# Fitting a minibinder to an AfsR/SARP family regulator

Oily side chains are favorable to bury, while charged ones resist leaving water unless they find a partner. This site, on an AfsR/SARP family transcriptional regulator from Actinomadura, mixes the two: leucines and aromatic rings lie among arginines and glutamates. A binder has to accommodate both.

The target sequence, possibly a single domain: MAGLEFRLFGPLEVADATGRILDLGVRKQRALAAMLATEPGRVVSLDRLVEELWEGDPPAGATRTLQAYIAHLRRVLEPDRPPRTPPATLLTRDPGYLLAVAPGQVDLERFAAGAAEGRAALARGAHREALAALDRALELWRG

The starting binder, with 63 residues and three helices: KKFKKRFEKAFEKAKKELEKLLSDDGGDDEKLKEKVKPALKIVDLLENLFSHNPSEFIKFIFS

Folding the sequences together gives this model.
Amino acid sequence: MAGLEFRLFGPLEVADATGRILDLGVRKQRALAAMLATEPGRVVSLDRLVEELWEGDPPAGATRTLQAYIAHLRRVLEPDRPPRTPPATLLTRDPGYLLAVAPGQVDLERFAAGAAEGRAALARGAHREALAALDRALELWRG
Amino acid sequence: KKFKKRFEKAFEKAKKELEKLLSDDGGDDEKLKEKVKPALKIVDLLENLFSHNPSEFIKFIFS
Repeated sequence: MAGLEFRLFGPLEVADATGRILDLGVRKQRALAAMLATEPGRVVSLDRLVEELWEGDPPAGATRTLQAYIAHLRRVLEPDRPPRTPPATLLTRDPGYLLAVAPGQVDLERFAAGAAEGRAALARGAHREALAALDRALELWRG
Repeated sequence: KKFKKRFEKAFEKAKKELEKLLSDDGGDDEKLKEKVKPALKIVDLLENLFSHNPSEFIKFIFS
């Protein structure tokens, strides 16, 4: 679990502990991973995931398709997990799913922390410190 | 599409301003204050996007 890094600022990437970029699959599978990564450690409901992935117009069978996407992501995120063992990274938690990673494993959280540092420094009149924090936050964008 | 292009332009402008700051050896704090504003504006736009509109942010990164 430790060592996964979710990079949302730019083309979506998920890296393992060795720095290898994981193949998350097709566009909706990548979007599903990104949605969960915007709320690390928090449950995102099945209904919301379906609503967002199909922009309010889900086809028949959308829930089953989403569940297949979850199964795929589990295989990618935990490739060495034995069959019939509980997942440890992408969890089922009624009424939906949860990505069990620390916020620091997601670049959004590092960006938010840098923004907060910059605003706090600006409030103190420490303008050089504010620029340094904002520069670090902006460097997260891989464009 | 329009939001993405506007966002990318603002982002590149802020990066150029910070690069200029680094090459100028900085300045006094009052001069630095005027450089913080465009960088903070971009940071605020990004933070607003993913904090209040996560679905729009995801559409943006996959557009």

Every structure and outcome here is computed, and none is measured. A script picks the swaps, and each candidate is built on and compared with the best design so far. Swapped residues are the binder's, and the partners they touch are the target's.

## E47R/F50Y/S55A

Glu47 touches the target's Phe111 and forms a salt bridge with Arg119, Phe50 meets Phe9, Leu108 and Phe111, and Ser55 hydrogen-bonds to Glu52. What happens when all three change?

Result: A large predicted loss, with no reliable pose. Arginine facing Arg119 may be repelled, though the other swaps could also contribute.

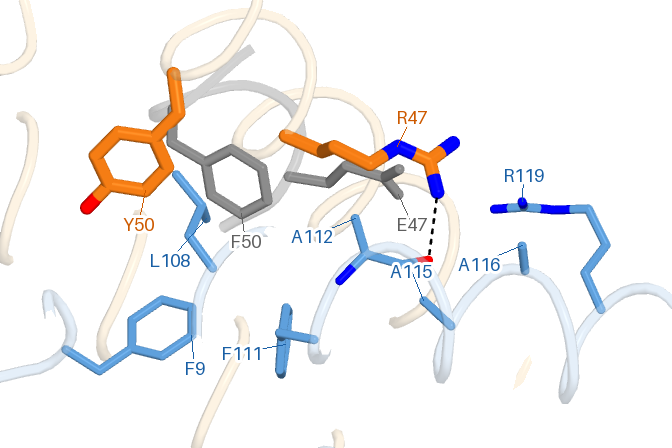
E47R and F50Y near Phe9, Phe111 and Arg119, with old side chains gray, new ones orange and target residues blue. Here and below, any dashes link polar atoms that lie close in one sampled model; some don't hold up in repeat predictions, and the text doesn't count them.

## F11Y/E47F/K59E

Phe11 rests against Leu138 and Trp141, Glu47 pairs with Arg119, and Lys59 grazes Glu55. How do two new rings and a charge reversal fare?

Result: They are predicted to impair binding severely. The binder cannot be placed confidently, perhaps partly because phenylalanine cannot form the salt bridge.

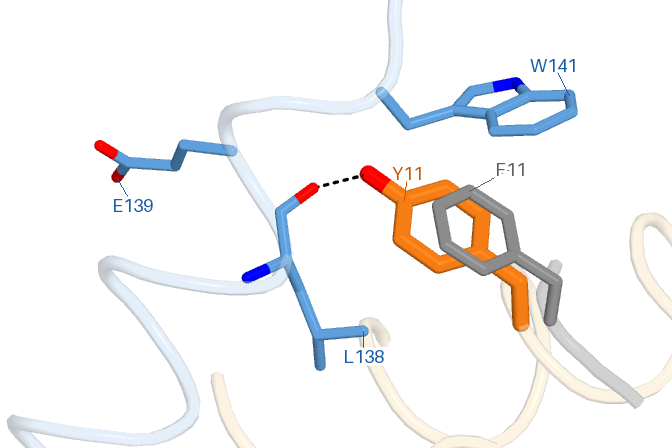
F11Y beside the target's Leu138 and Trp141.

## L18F/D29W/L40N

Leu18 contacts Leu131 and Asp135, Asp29 meets His127, and Leu40 lies against Leu134. Do two aromatics and an amide suit these spots?

Result: The predicted loss is large, and the pose uncertain. Bulky rings may crowd the interface, and asparagine is a poor chemical match for Leu134.

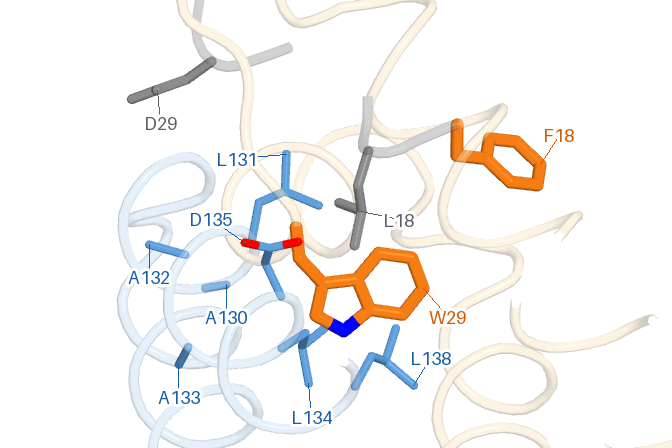
L18F and D29W, overlaid on the earlier design's pose, near Leu131 and Asp135.

## K33R/E47Q

Lys33 touches His127, and Glu47 bridges to Arg119. What do two conservative swaps do?

Result: A predicted loss, with no trustworthy pose. Glutamine keeps glutamate's shape without its charge, which hints that the charge matters, although K33R is not tested separately.

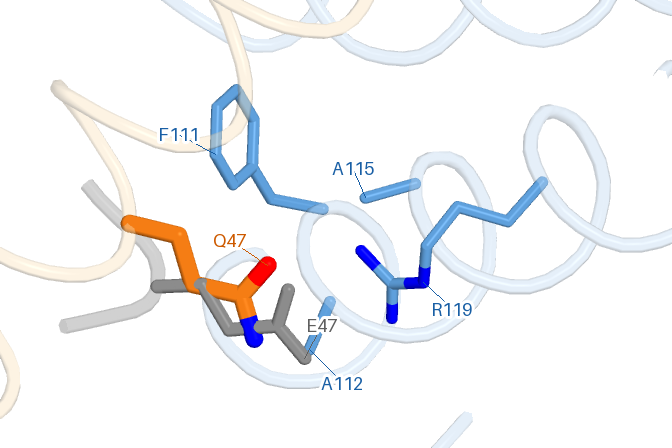
E47Q near the target's Phe111 and Arg119.

## V36I/F50L

Val36 sits against Leu122 and Leu131, and Phe50 against Phe9, Leu108 and Phe111. What if one grows and the other shrinks?

Result: A large predicted gain makes this the best design so far. Ile36 adds His127, Leu50 gives up Phe111, and the binder's Ile61 reaches Trp141. The helices may settle more comfortably, but neither swap can be credited alone.

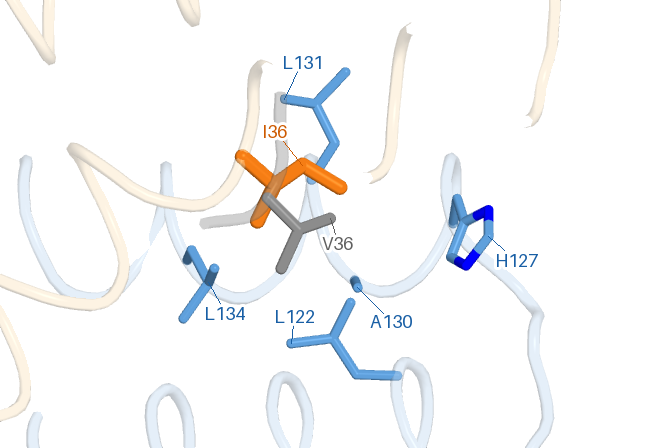
V36I among Leu122, His127 and Leu131.

## V43A/E47F

Val43 nestles among Phe111, Ala115 and Leu138, near the bridge from Glu47 to Arg119. Can alanine and phenylalanine take over?

Result: Predicted binding falls sharply, and no dependable pose emerges. The pair probably leaves a hydrophobic gap as well as removing the bridge.

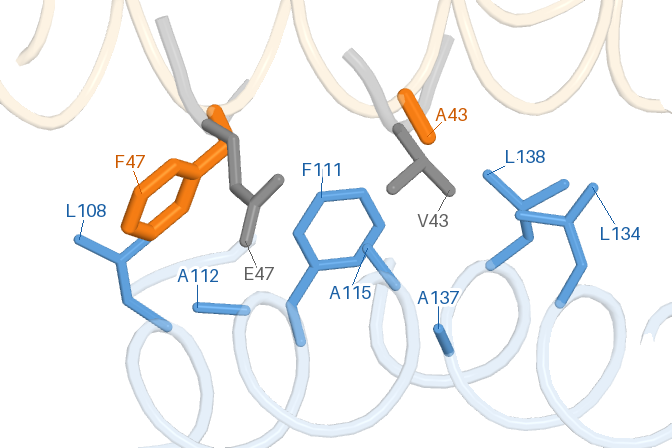
V43A and E47F near Phe111, Ala115 and Leu138.

## L22A/D24N/L32A

Leu22 contacts Leu131, Ala132 and Asp135, while Asp24 brushes Arg128 and Leu32 skims His127 and Arg128. What comes of trimming two leucines and removing a charge?

Result: The swaps are predicted to improve binding and are carried forward. Ala22 and Asn24 make no lasting contact, but Ala32 fits against His127, Arg128 and Leu131. Less bulk may let helix 2 approach more closely, even as helix 1 sheds contacts.

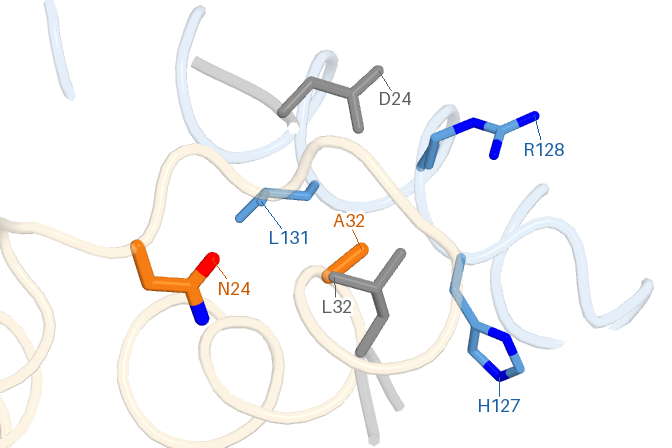
L32A and D24N near His127, Arg128 and Leu131.

## K15L/F62L

Lys15 only grazes Gly143. Phe62 lies among Leu12, Arg27, Arg30 and Ala31, its backbone hydrogen-bonded to Arg27. How does leucine do at both positions?

Result: A predicted gain, giving a new best design so far. Leu15 has no steady partner, and Leu62 keeps the old contacts. The binder's Lys59 gains a salt bridge to Glu55, and Ile61 a backbone hydrogen bond to Leu12, suggesting that helix 3 seats better.

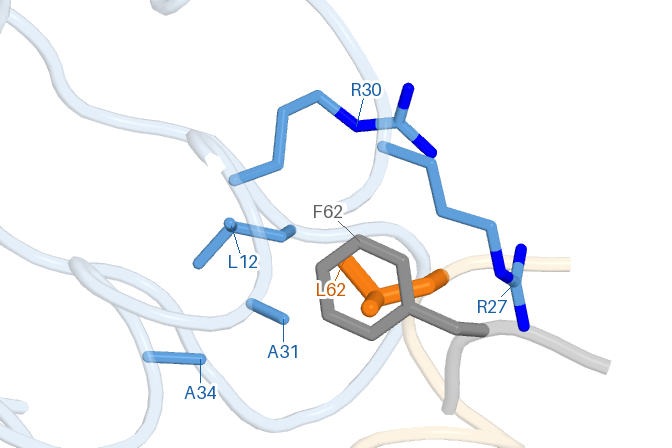
F62L among Leu12, Arg27, Arg30 and Ala31.

## I42A/V43I

Ile42 leans on Leu138, and Val43 on Phe111, Ala115 and Leu138. Can bulk move from one neighbor to the next?

Result: The predicted loss is large. Ala42 scarcely reaches Leu138, and Ile43 trades Ala115 for Leu134. Thinner coverage of Leu138 may be responsible.

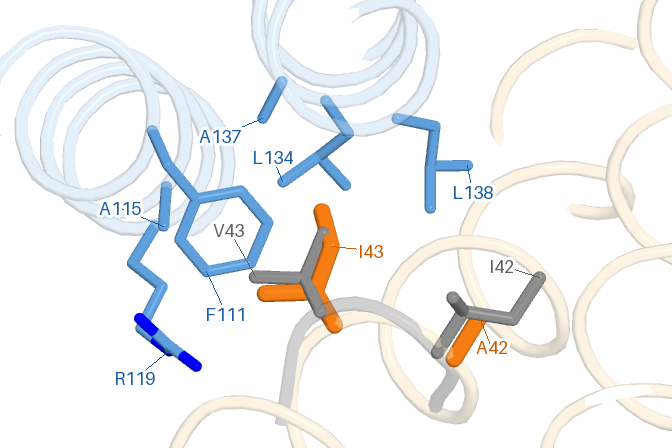
V43I and I42A near Phe111, Leu134 and Leu138.

## E8L/V43I/S63N

Glu8 has no steady partner, Val43 occupies its hydrophobic patch, and Ser63 brushes Arg27. How does Ile43 fare in this company?

Result: Predicted binding is essentially unchanged, so the swaps are dropped. Ile43 adds Leu134, while Leu8 and Asn63 add no contacts. The extra carbon appears tolerable here.

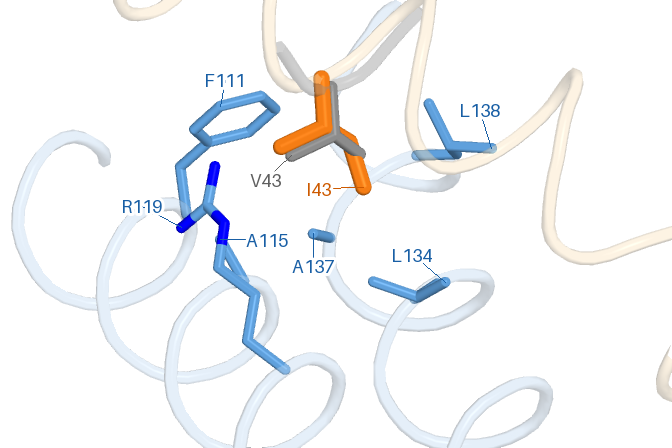
V43I near Phe111, Ala115, Leu134 and Leu138.

## G26F/D28A/E47L

Gly26 lightly touches Arg128 and Leu131, Asp28 grazes Arg128, and Glu47 pairs with Arg119. What does a greasier surface bring?

Result: A large predicted loss. Leu47 keeps Phe111 but loses the salt bridge, Phe26 and Ala28 find no stable partners, and the binder's Gly27 loses its backbone bond to Arg128. Either missing polar link could matter.

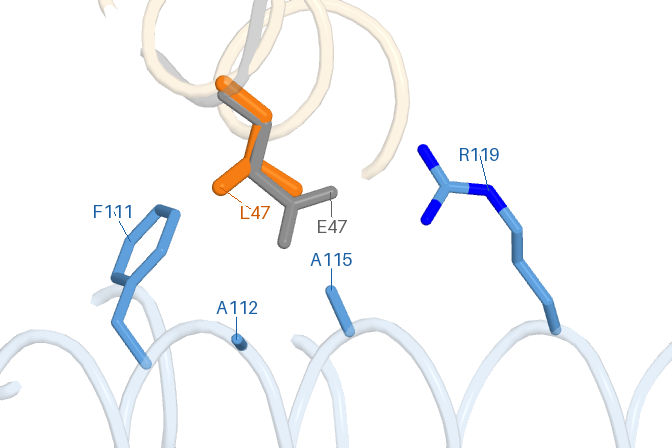
E47L near the target's Phe111 and Arg119.

## G27D/I42A/N53E

Gly27 hydrogen-bonds through its backbone to Arg128, Ile42 meets Leu138, and Asn53 has no regular partner. What do two acids and an alanine offer?

Result: They are predicted to impair binding. Asp27 exchanges the backbone bond for a salt bridge, Ala42 still touches Leu138, and Glu53 stays unengaged. The binder's Ala32 loses Leu131, so the new bridge may come at a cost in packing.

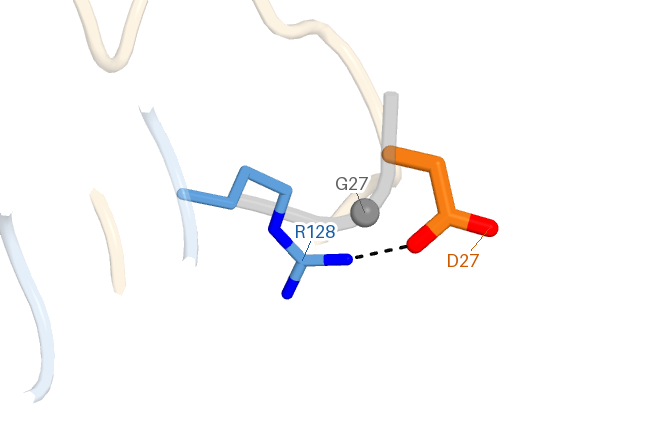
G27D beside Arg128, with the old binder overlaid on the new pose.

## G27D/D29I/V43I

Gly27 bonds to Arg128, Asp29 hydrogen-bonds to His127, and Val43 meets Phe111, Ala115 and Leu138. What follows from moving the acid and adding two isoleucines?

Result: Predicted binding drops steeply. Asp27 bridges to Arg128 and Ile43 adds Leu134, but Ile29 touches His127 without a hydrogen bond, and Ala32 loses its partners. The start of helix 2 seems to be dislodged.

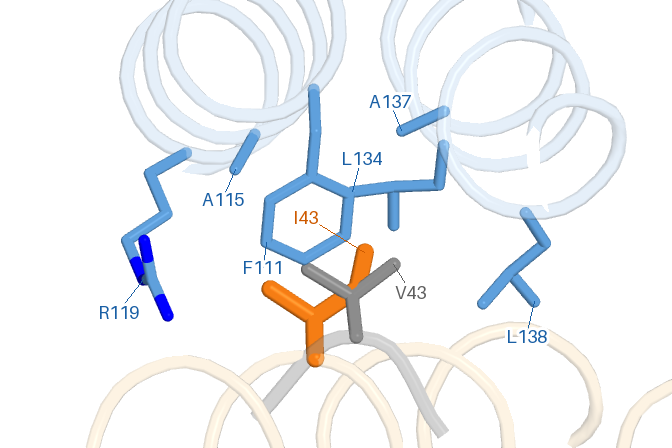
V43I amid Phe111, Ala115, Leu134 and Leu138.

## P54K/S63N

Pro54 makes no lasting contact, and Ser63 skims Arg27. What do lysine and asparagine contribute?

Result: No real change is predicted, and neither is kept. Lys54 touches Thr38 and bridges to Glu39, and Asn63 makes a backbone hydrogen bond to Arg27. Repulsion between Lys54 and the target's Arg48 may offset these additions.

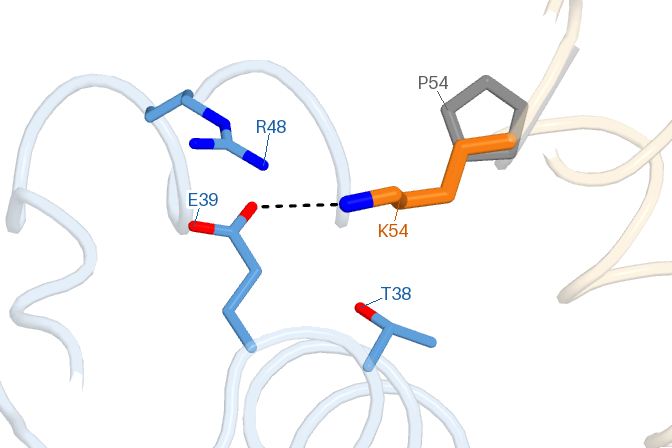
P54K near Thr38, Glu39 and Arg48.

## N24D/D29I/V43I

Asn24 has no steady partner, Asp29 bonds to His127, and Val43 sits by Phe111. How do the two isoleucines fare with Gly27 intact?

Result: The outcome is a large predicted loss. Asp24 stays unengaged and Ile43 adds Leu134, while Ile29 loses His127 and merely brushes Arg128. Since Ile43 can be tolerated, the missing hydrogen bond is the likelier cause.

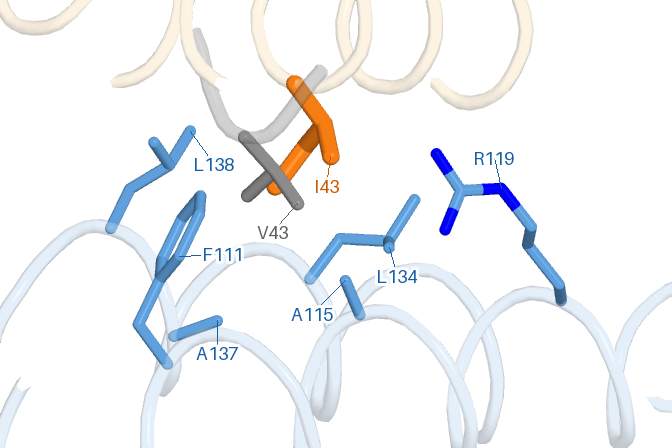
V43I beside Phe111, Ala115, Leu134 and Leu138.

## F11M/F57L/L62Q

Phe11 meets Trp141, Phe57 covers Leu8 and Phe9, and Leu62 sits among Leu12, Arg27, Arg30 and Ala31. Can methionine, leucine and glutamine stand in?

Result: They are predicted to impair binding greatly, leaving no credible pose. Removing two rings and making position 62 polar probably weakens several hydrophobic contacts at once.

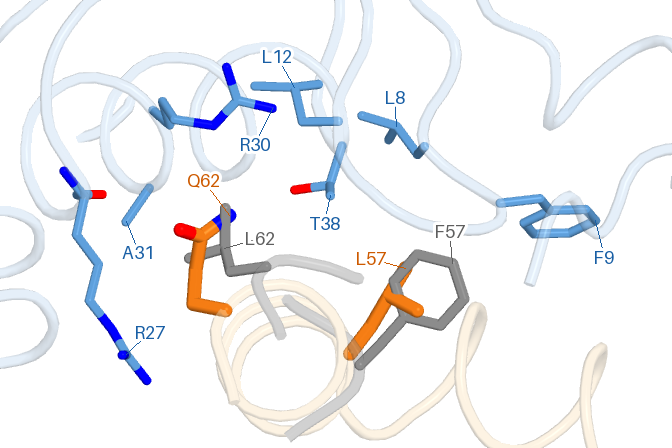
L62Q and F57L near Leu8, Phe9, Leu12 and Arg27.

## D29E/K33E/I36V

Asp29, Lys33 and Ile36 all touch His127, and Ile36 also meets Leu122 and Leu131. How does this cluster respond to two glutamates and a valine?

Result: Predicted binding holds level, and the best design so far stands. Glu29 keeps the His127 hydrogen bond and adds bonds to the backbone of His127 and Arg128. Glu33 retains His127, while Val36 exchanges it for Ala130. Preserving an acid at 29 may explain the tolerance.

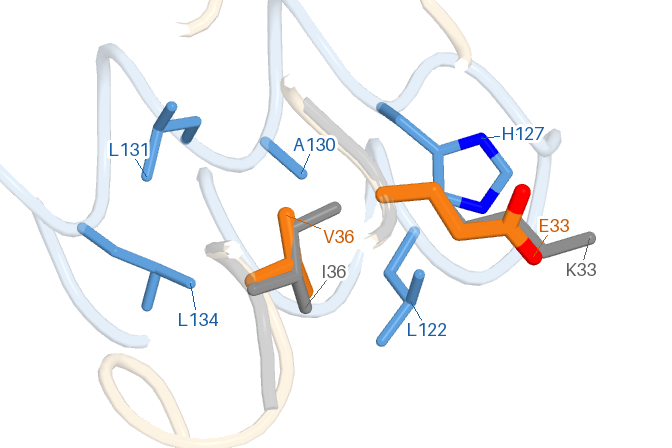
I36V and K33E near Leu122, His127, Ala130 and Leu131.

## I42L/L46R

Ile42 contacts Leu138, and Leu46 lies among Phe9, Phe111 and Trp141. What do an isomer and an arginine do here?

Result: A large predicted loss, with the binder's position unresolved. Burying a charge among those rings is the likelier problem, though I42L is not isolated.

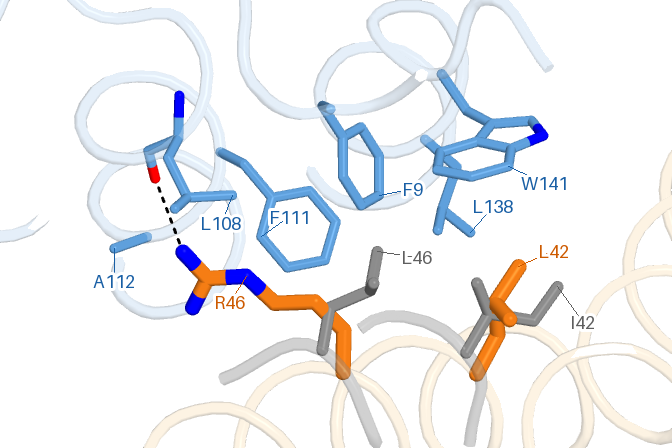
L46R and I42L near Phe9, Phe111, Leu138 and Trp141.

## What this target wants

The best design overall carries V36I/F50L, L22A/D24N/L32A and K15L/F62L, for a large predicted gain over the start and a confidently modelled interface.

Its sequence: KKFKKRFEKAFEKALKELEKLASNDGGDDEKAKEKIKPALKIVDLLENLLSHNPSEFIKFILS

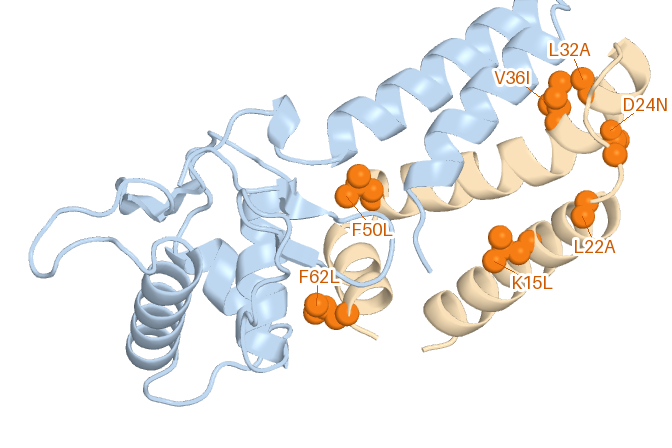
The final complex, with the target pale blue, the binder pale orange and side chains that differ from the start as orange spheres.

Because swaps come in groups, lessons about single positions remain inferences. The predictions favor a hydrophobic face on binder helix 2: small Ala32, valine or isoleucine at 36 and 43, Ile42 against the target's Leu138, and Leu46 among its aromatic rings. Binder residues Phe11 and Phe60 cover Trp141, while Phe57, Ile58, Ile61 and Leu62 extend the nonpolar contact. Both winning swaps from phenylalanine, at 50 and 62, go to leucine.

Around this core, the predictions favor the binder's Asp44 and Glu47 facing Arg119, an acid at 29 for His127, Gly27 beside Arg128, and Lys59 opposite Glu55. Every candidate that replaces Glu47 shows a predicted loss. The predictions also argue against alanine at 42 or 43, hydrophobic residues at 29, and polar or charged ones at 40, 46 or 62. An added salt bridge is no guarantee of a predicted gain.